Biochemist: The target is a DinB superfamily protein from Fodinibius, possibly just one domain of it: MNTDSLPQDLRFLYERSLNQLIENLRAIPNDLLWTAPEGVTNSCGVLTQHMIGNLNHYIGHGMGDTGYRRDRSREFSTTGITKEELVQATEDLKDTLGELFREMDGEELAEEFPLELPYRETKRGTLIHLYGHLTYHLGQLNYLHRMLRAQANRAG

The starting antibody Fv, numbered sequentially along each chain, is: VH: QVQLVQSGAEVKKPGASVKVSCKASGYNSVFFVISWVRQAPGQGIEWMGWIRIGNGETNYAQKVQGRVTMTTDRSTSTAYMDLRSLRSDDTAVYYCARGLRKRRGGEYIISGLAVWGQGTTVTVSS VL: DVVMTQSPLSLPVTLGQPASISCRSSQSLKFSESSNLLNWFQQRPGQSPRRLIYKARKLASGVPDRFSGSGSGTDFTLKISRVEAEDVGFYYCMQNLQQRFTFGGGTKVEIK

Predicted complex (target, then binder):
């Protein structure tokens, strides 16, 4: 049984998806970053704040004791953060996760997750769940900015 | 790659103080734990303590308790070690080294010194 | 504090031959069934220490696989399968099970 491959797989997958988030953020025009069109609750900026806050809370604070203080309601209500600040925050999160995953092994992954959850869960299960959450919102962000760009280009 | 860059060599007289700096570069250092160790000429390595950069929490080796103060400047990602009341047997190379604090099995573990600074020679002589 | 005792203090070797260094702790370093919080460092002449092994048996990034660590509880061993010229220097064990880290006294590896 090769229990050491999963920690390295998780490190790779989180890094790749956070790089994709950065790439998407850089592609969004500044005037569309905080736009939520009719029928859409969360702008690309809000989705980004939520992904960053979620991972900093559960992985950063929960596994690494980084001292991150989450304000979930502000993830959904705060605007006016620049694209450059969001990219930097995503880069910082990527570095935090990379360091926390560097020496992670199967024994650590089998430990109970240290923060309160609705169900008892291992670090492994929690990290898999959070990866799904990250990619779900990344997909939302990707579709949203493409739709907004297409609407802006309708003069053709 | 994270690198640790230390301040330059110091020559001091007995009774003086020395302050050595350690700047973390390349990555966000808010959650790092910086250990300080020293190595007297021809001798082994002695751990002096650590400081958490993010909140300033410290833990000092008993041998230097009362003479050492470790501090941080988060805006520059720099840790400092101030050793007072210097004696000739404080002559050593002083190193900073970096670890991470992680929650493990209901406890906190600081990882073992993966990244080291280049060292700072402190000479104490009359 | 945990006392770390290394042996031998000096280890003359011939190039291409194996080398083995022992480290004993005054208390068990076992954190869990598969994890002992024991590290090995190499210090080449005139250089900063670098980490070779963590958790007693895990090879640090960039370290050649001729280095290996073994042991559990209170007894640990660093092995070099075939000594090379660049392996000359001092080797130290260190425990990080306790908040206050402690090092072994060191082992000098030198070519005969």
């Amino acid at each position: 049984m090769n229990t050491d491959s999963l920690p390295q797989d998780l490190r790779f997958l989180y890094e790749r998806s956070l790089n994709q988030l950065i790439e998407n953020l850089r592609a969004i025009p500044n005037d569309l970053l905080w736009t939520a069109p009719e029928g859409v609750t969360n702008s690309c900026g809000v989705l980004t704040q939520h992904m960053i806050g979620n991972l900093n809370h559960y992985i950063g604070h929960g596994m690494g004791d980084t001292g991150y203080r989450r304000d979930r309601s502000r993830e959904f209500s705060t605007t006016g953060i620049t694209k450059e600040e969001l990219v930097q925050a995503t880069e910082d999160l990527k570095d935090t996760l990379g360091e926390l995953f560097r020496e992670m092994d199967g024994e650590e992954l089998a430990e109970e997750f240290p923060l309160e959850l609705p169900y008892r869960e291992t670090k492994r299960g929690t990290l898999i769940h959070l990866y799904g959450h990250l990619t779900y919102h990344l997909g939302q962000l990707n579709y949203l900015h493409r739709m907004l760009r297409a609407q802006a280009n309708r003069a053709g | 790659q994270v690198q640790l860059v230390q301040s330059g060599a110091e020559v001091k007289k007995p009774g003086a103080s020395v302050k050595v700096s350690c700047k973390a570069s390349g990555y966000n250092s808010v959650f790092f734990v910086i250990s300080w160790v020293r190595q007297a000429p021809g001798q082994g390595i002695e751990w002096m303590g650590w400081i958490r950069i993010g909140n300033g929490e410290t833990n000092y080796a008993q041998k230097v308790q009362g003479r050492v103060t470790m501090t941080t400047d988060r805006s520059t990602s720099t840790a400092y070690m101030d050793l007072r009341s210097l004696r000739s047997d404080d002559t050593a190379v002083y190193y900073c080294a970096r670890g991470l604090r992680k929650r493990r099995g209901g406890e906190y573990i600081i990882s073992g010194l993966a990244v080291w600074g280049q060292g700072t020679t402190v000479t104490v002589s009359s | 504090d945990v006392v770390m005792t290394q042996s031998p203090l000096s280890l003359p070797v011939t190039l291409g031959q194996p080398a083995s260094i022992s480290c004993r702790s005054s208390q068990s370093l076992k954190f869990s069934e598969s994890s002992n919080l024991l590290n090995w460092f190499q210090q080449r002449p005139g250089q900063s220490p670098r980490r070779l092994i963590y958790k007693a048996r895990k090879l640090a990034s960039g370290v050649p696989d001729r280095f290996s660590g073994s042991g559990s509880g209170t007894d640990f061993t660093l092995k070099i399968s075939r000594v090379e010229a660049e392996d000359v220097g001092f080797y130290y064990c260190m425990q990080n099970l306790q908040q206050r880290f402690t090092f072994g006294g060191g082992t000098k590896v030198e070519i005969k």

Structural biologist: All structures and effects on binding here are computed predictions, not measurements.

Biochemist: The first mutant has heavy-chain Lys102 to Trp and light-chain Lys58 to His. Lys102 touches the target's Leu100 and salt-bridges its Glu108; Lys58 grazes its Asp105. Any binding benefit?

Structural biologist: None; it's a large predicted liability. Trp102 packs on the target's Gly64, Leu100 and Glu103, and His58 on its Asp105. That packing probably can't replace Lys102's salt bridge and backbone hydrogen bond.

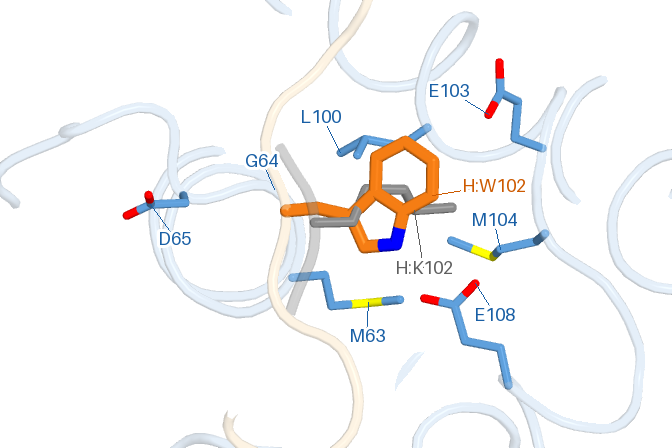
Heavy-chain Lys102 to Trp near target Leu100 and Glu108, with the old side chain gray, the new orange and target residues blue. Throughout, dashed lines are the polar contacts of just the one model drawn; a bond that most other predictions lack is treated as absent in the text.

Biochemist: Can I order heavy-chain Lys102 to Ser with light-chain Tyr54 to Arg without losing binding? Tyr54 rests against the target's Glu103.

Structural biologist: No, predicted binding drops. Arg54 hydrogen-bonds to the target's backbone around Glu103, but Ser102 only brushes the surface. Losing the lysine's reach and charge may again be responsible.

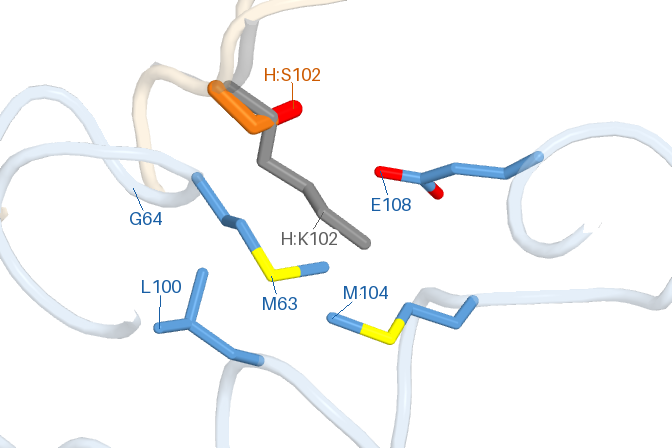
Heavy-chain Lys102 to Ser near target Met63, Gly64 and Glu108.

Biochemist: Would heavy-chain Arg103 to Asn with light-chain Phe31 to Asn make the binder better? Arg103 hydrogen-bonds to the target's His61 and Gly62 backbone and salt-bridges its Asp65; Phe31 skims its Glu111.

Structural biologist: Probably not; it looks worse in the model. Asn103 keeps its own backbone bonds but loses those side-chain links, and Asn31 makes no lasting contact. Light-chain contacts also rearrange, so the cause is unclear.

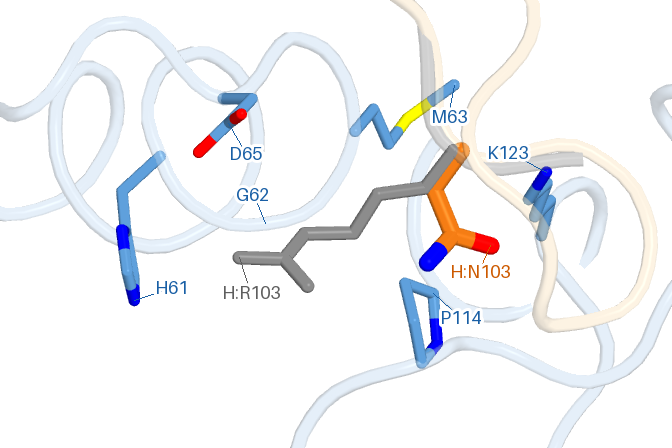
Heavy-chain Arg103 to Asn near target His61, Gly62 and Asp65.

Biochemist: Would swapping the baseline for heavy-chain Arg98 to Lys with light-chain Lys55 to Tyr improve our hit? They salt-bridge the target's Glu99 and Asp105, respectively.

Structural biologist: No, it's predicted to be a lateral change. Lys98 preserves its bridge, while Tyr55 hardly reaches the target. The Asp105 pairing seems dispensable.

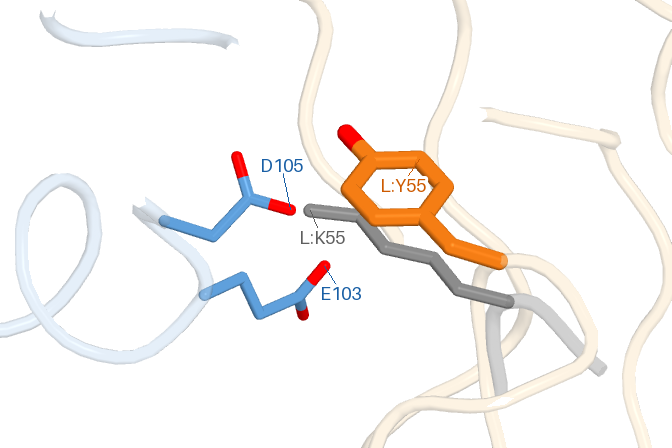
Light-chain Lys55 to Tyr near target Glu103 and Asp105.

Biochemist: Heavy-chain Arg52 and Arg101 both salt-bridge the target's Asp65. How does changing both to Gln look?

Structural biologist: Poor; predicted binding deteriorates. Gln101 hydrogen-bonds to that aspartate and Gln52 just grazes it. Removing both positive charges probably leaves the carboxylate less well compensated.

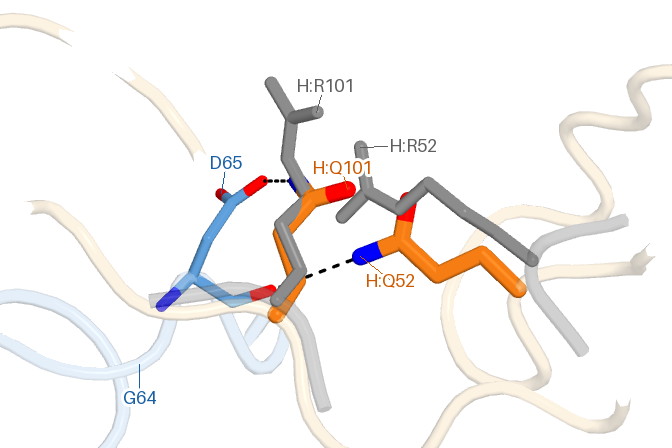
Heavy-chain Arg52 to Gln and Arg101 to Gln near target Asp65.

Biochemist: Any benefit from heavy-chain Phe31 to Leu and Arg98 to Ser? Phe31 lies against the target's Thr66, Thr96 and Glu99, and Arg98 pairs with that glutamate.

Structural biologist: No predicted benefit, no harm. Leu31 still packs against both threonines, Ser98 loses contact, and heavy-chain Phe32 settles on the target's Glu99. Neither original side chain appears essential.

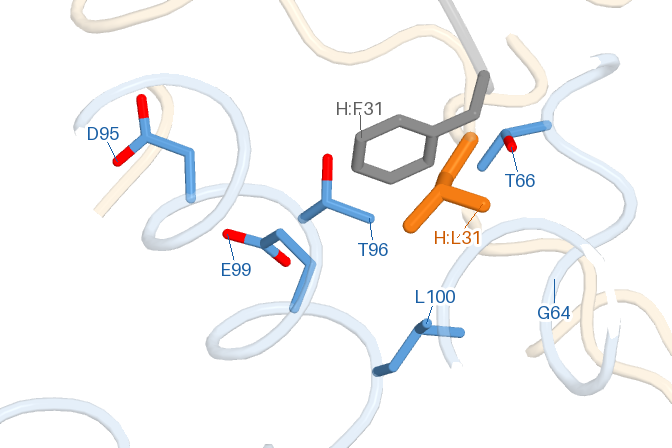
Heavy-chain Phe31 to Leu near target Thr66, Thr96 and Glu99.

Biochemist: Is heavy-chain Arg103 to Tyr with light-chain Tyr54 to Thr safe to order? The originals engage the target's His61-to-Asp65 stretch and Glu103, respectively.

Structural biologist: No, binding is expected to fall. Tyr103 packs on the target's Pro114 without the arginine's polar side-chain links, and Thr54 seems too short to reach its Glu103. Either loss could matter.

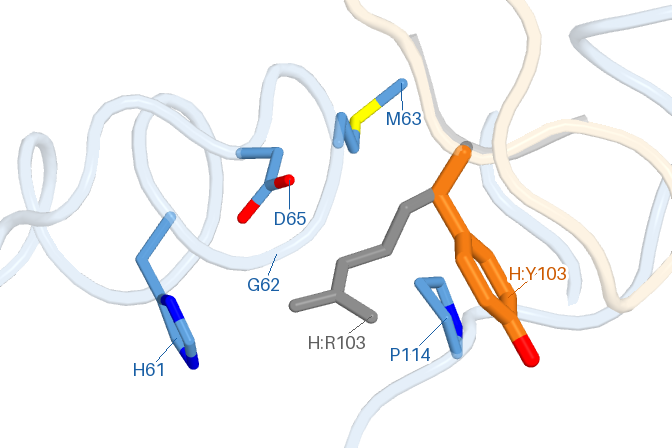
Heavy-chain Arg103 to Tyr near target Asp65 and Pro114.

Biochemist: Would heavy-chain Leu100 to Val and Arg101 to Tyr make it better? The leucine packs on the target's Glu99, and the arginine pairs with its Asp65.

Structural biologist: Probably not; predicted binding looks unchanged. Val100 makes only glancing contact, and Tyr101 lies against the aspartate. Heavy-chain Arg52 and Arg103 remain, perhaps supplying enough charge.

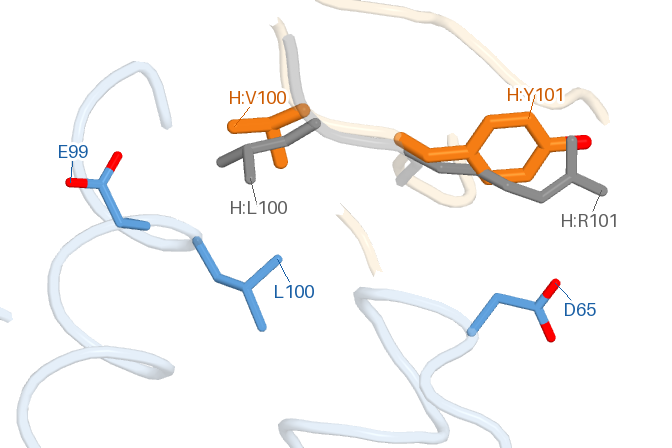
Heavy-chain Leu100 to Val and Arg101 to Tyr near target Asp65, Glu99 and Leu100.

Biochemist: Would light-chain Glu33 to Asp and Tyr54 to Lys improve on the baseline? Glu33 brushes the target's Glu107, and Tyr54 covers its Glu103.

Structural biologist: No, that's a major predicted setback. Lys54 salt-bridges the target's Glu103, but Asp33 sits near its Glu111, and heavy-chain Lys102 leaves its Leu100. Repulsion and lost packing may outweigh the new bridge.

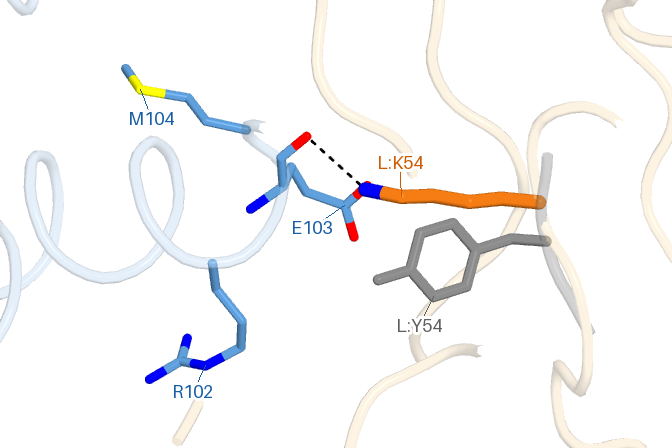
Light-chain Tyr54 to Lys near target Arg102, Glu103 and Met104.

Biochemist: How do heavy-chain Arg104 to Glu and Tyr108 to Lys look? Arg104 salt-bridges the target's Glu111 but lies near its Lys123; Tyr108 packs on its Asp65.

Structural biologist: Unremarkable, with predicted binding unchanged. Glu104 loses the bridge and approaches the target's Glu108, while Lys108 gains one to its Asp65. The effects may cancel.

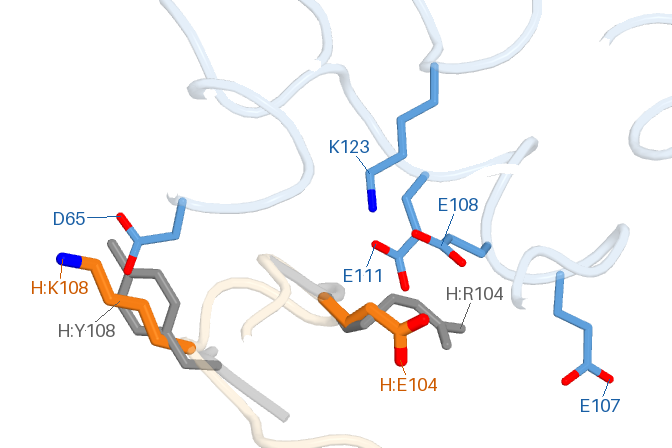
Heavy-chain Arg104 to Glu and Tyr108 to Lys near target Asp65, Glu108 and Glu111.

Biochemist: Any benefit from heavy-chain Arg103 to Met and Arg104 to Tyr? These arginines pair with the target's Asp65 and Glu111.

Structural biologist: None; the predicted cost is large. Met103 packs on the target's Met63 and Pro114, and Tyr104 on its Glu108, but both bridges vanish. Losing neighboring positive charges on this acidic surface probably hurts.

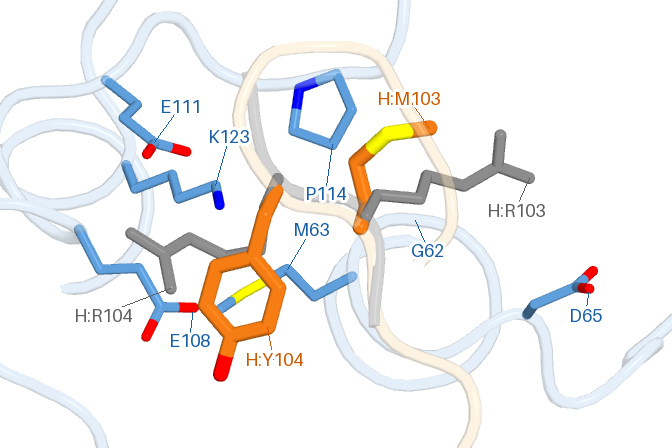
Heavy-chain Arg103 to Met and Arg104 to Tyr near target Asp65, Glu108 and Glu111.

Biochemist: Can I order heavy-chain Phe31 to Gly and Leu100 to Val without worry? Both originals touch the target's Glu99, and Phe31 also meets its Thr66 and Thr96.

Structural biologist: Yes, predicted binding improves, and this becomes the baseline. Gly31 makes little contact, but heavy-chain Phe32 now packs on the target's Asp95, Thr96 and Glu99, and Val100 on its Glu99 and Leu100. Removing one ring may let its neighbor sit better, though neither mutation is tested alone.

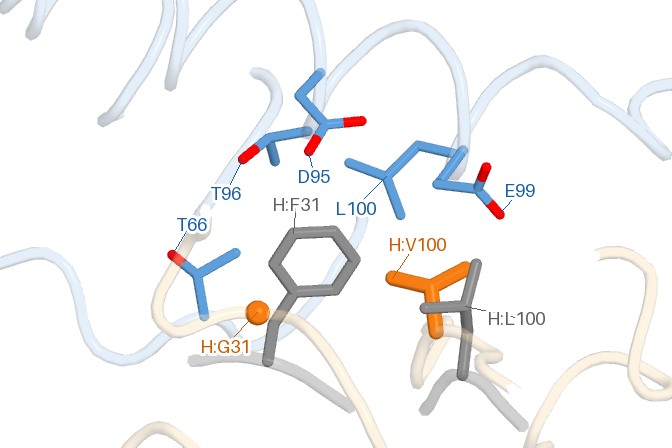
Heavy-chain Phe31 to Gly and Leu100 to Val near target Thr96, Glu99 and Leu100.

Biochemist: Would heavy-chain Arg52 to Lys and Arg103 to Asn make that baseline better? Both arginines salt-bridge the target's Asp65.

Structural biologist: Probably not; the prediction looks unchanged. Both bridges go, but Lys52 still bonds to the aspartate's backbone and Asn103 retains its backbone bonds to the target's Met63 and Lys123. With Lys52 and heavy-chain Arg101 supplying charge, Arg103 seems replaceable here.

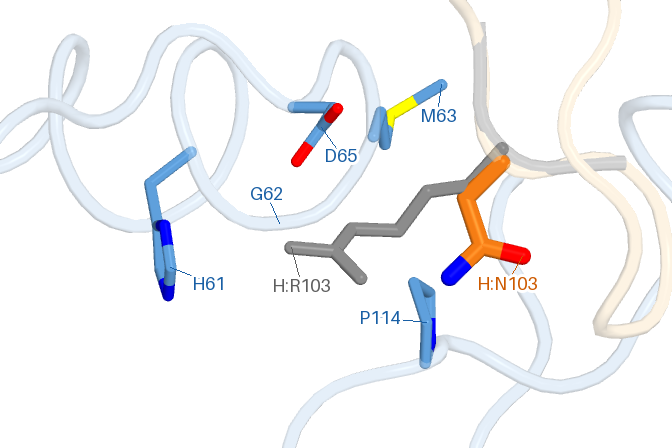
Heavy-chain Arg103 to Asn near target Met63, Asp65 and Pro114.

Biochemist: Would swapping the baseline for heavy-chain Gly31 to His and Gly54 to His improve our hit? Gly31 grazes the target's Thr66, and Gly54 has no stable contact.

Structural biologist: Yes, a predicted improvement, and both carry forward. His31 packs on the target's Thr66, Tyr68 and Thr96; His54 hydrogen-bonds to its Thr66 backbone and rests on its Gly67. Heavy-chain Gly26, Tyr27 and Ser29 also gain contacts. Compact polar rings plausibly suit this loop, offering both packing and hydrogen bonding.

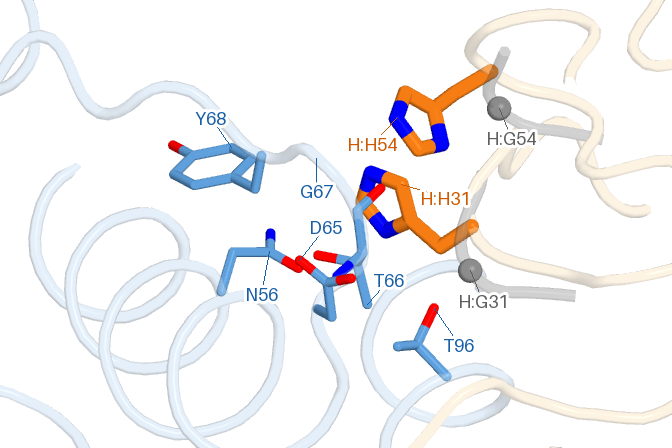
Heavy-chain Gly31 to His and Gly54 to His near target Thr66, Gly67, Tyr68 and Thr96.

Biochemist: How do heavy-chain Tyr27 to Ile and Phe32 to Leu look? Tyr27 lies on the target's Glu91 and Asp95, and Phe32 on its Asp95, Thr96 and Glu99.

Structural biologist: Poor; modelled binding weakens. Ile27 only skims the target's Gln88, and Leu32 its Glu99. Broad rings probably cover this helix better than smaller branched side chains.

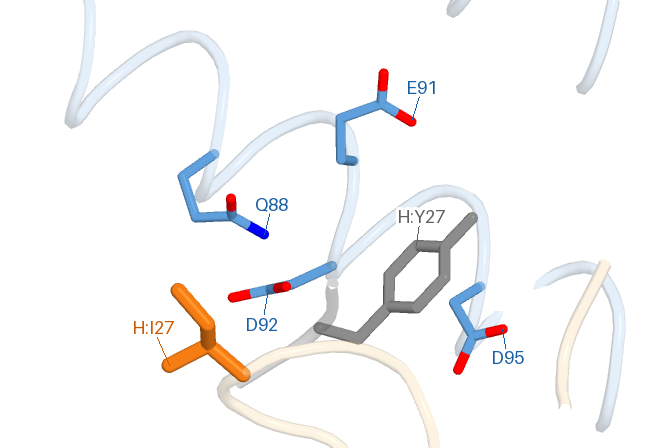
Heavy-chain Tyr27 to Ile near target Gln88, Glu91 and Asp95.

Biochemist: Any benefit from heavy-chain Asn28 to Asp with light-chain Tyr54 to Arg? Asn28's backbone bonds to the target's Asp92, and Tyr54 still packs on its Glu103.

Structural biologist: None; it's a severe predicted liability. The mutant has no reliable modelled placement, so contacts can't explain it. An added acid near the target's Asp92 might be repelled, but that's conjecture.

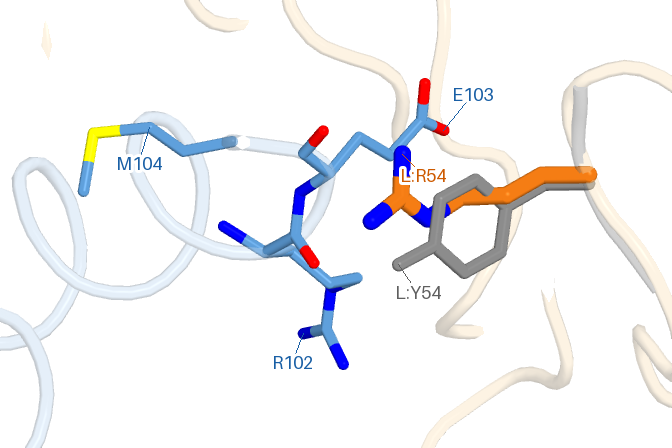
Light-chain Tyr54 to Arg, overlaid on the baseline's pose, near target Arg102, Glu103 and Met104.

Biochemist: Can I safely order heavy-chain Arg101 to Val and Arg104 to Asp? They currently bridge to the target's Asp65 and Glu111.

Structural biologist: No, predicted binding drops sharply. Val101 packs on the target's Gly64, Asp104 faces its Glu111, and heavy-chain residues 26 to 28 lose contacts. Unlike the earlier Glu104 mutant, this one adds no compensating lysine, which may explain the difference.

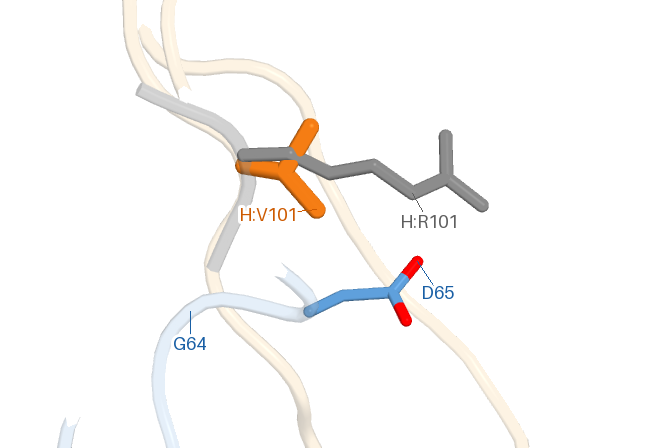
Heavy-chain Arg101 to Val near target Gly64 and Asp65.

Biochemist: Which design comes out best?

Structural biologist: The one with heavy-chain Phe31 to His, Gly54 to His and Leu100 to Val. It has a confidently modelled interface and is predicted to bind far better than the start: VH: QVQLVQSGAEVKKPGASVKVSCKASGYNSVHFVISWVRQAPGQGIEWMGWIRIHNGETNYAQKVQGRVTMTTDRSTSTAYMDLRSLRSDDTAVYYCARGVRKRRGGEYIISGLAVWGQGTTVTVSS VL: DVVMTQSPLSLPVTLGQPASISCRSSQSLKFSESSNLLNWFQQRPGQSPRRLIYKARKLASGVPDRFSGSGSGTDFTLKISRVEAEDVGFYYCMQNLQQRFTFGGGTKVEIK

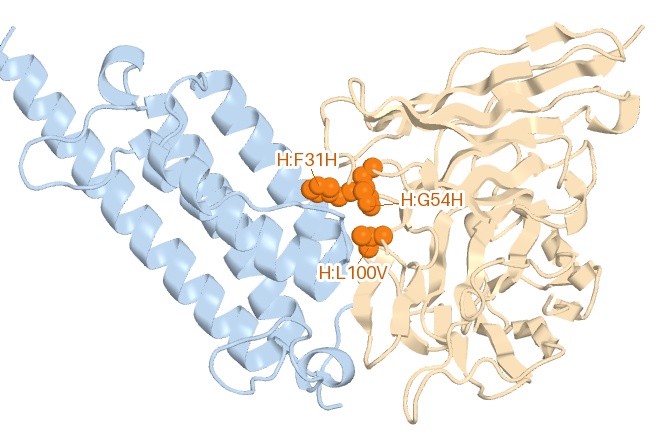
The whole final complex, with the target pale blue, the binder pale orange and side chains differing from the start as orange spheres.

Biochemist: So what does this target want?

Structural biologist: The predictions favor positive charge against its acidic patches: heavy-chain Arg52, Arg101 and Arg103 around the target's Asp65, and heavy-chain Lys102 and Arg104 at its Glu108 and Glu111. Individual arginines can give way when other positive charges remain, but both mutants lacking Lys102 fare worse.

They also favor rings: heavy-chain Tyr27 and Phe32 along the target's Glu91-to-Glu99 helix, beside the smaller heavy-chain Val100, and heavy-chain His31 and His54 on its Thr66-to-Tyr68 loop. Light-chain Tyr54 is worth keeping against the target's Glu103, since every mutant replacing it does worse, even with a new salt bridge.

Avoid stripping several positive charges, adding uncompensated acids or shrinking those rings. Because the mutations come in pairs, each single-position preference remains an inference.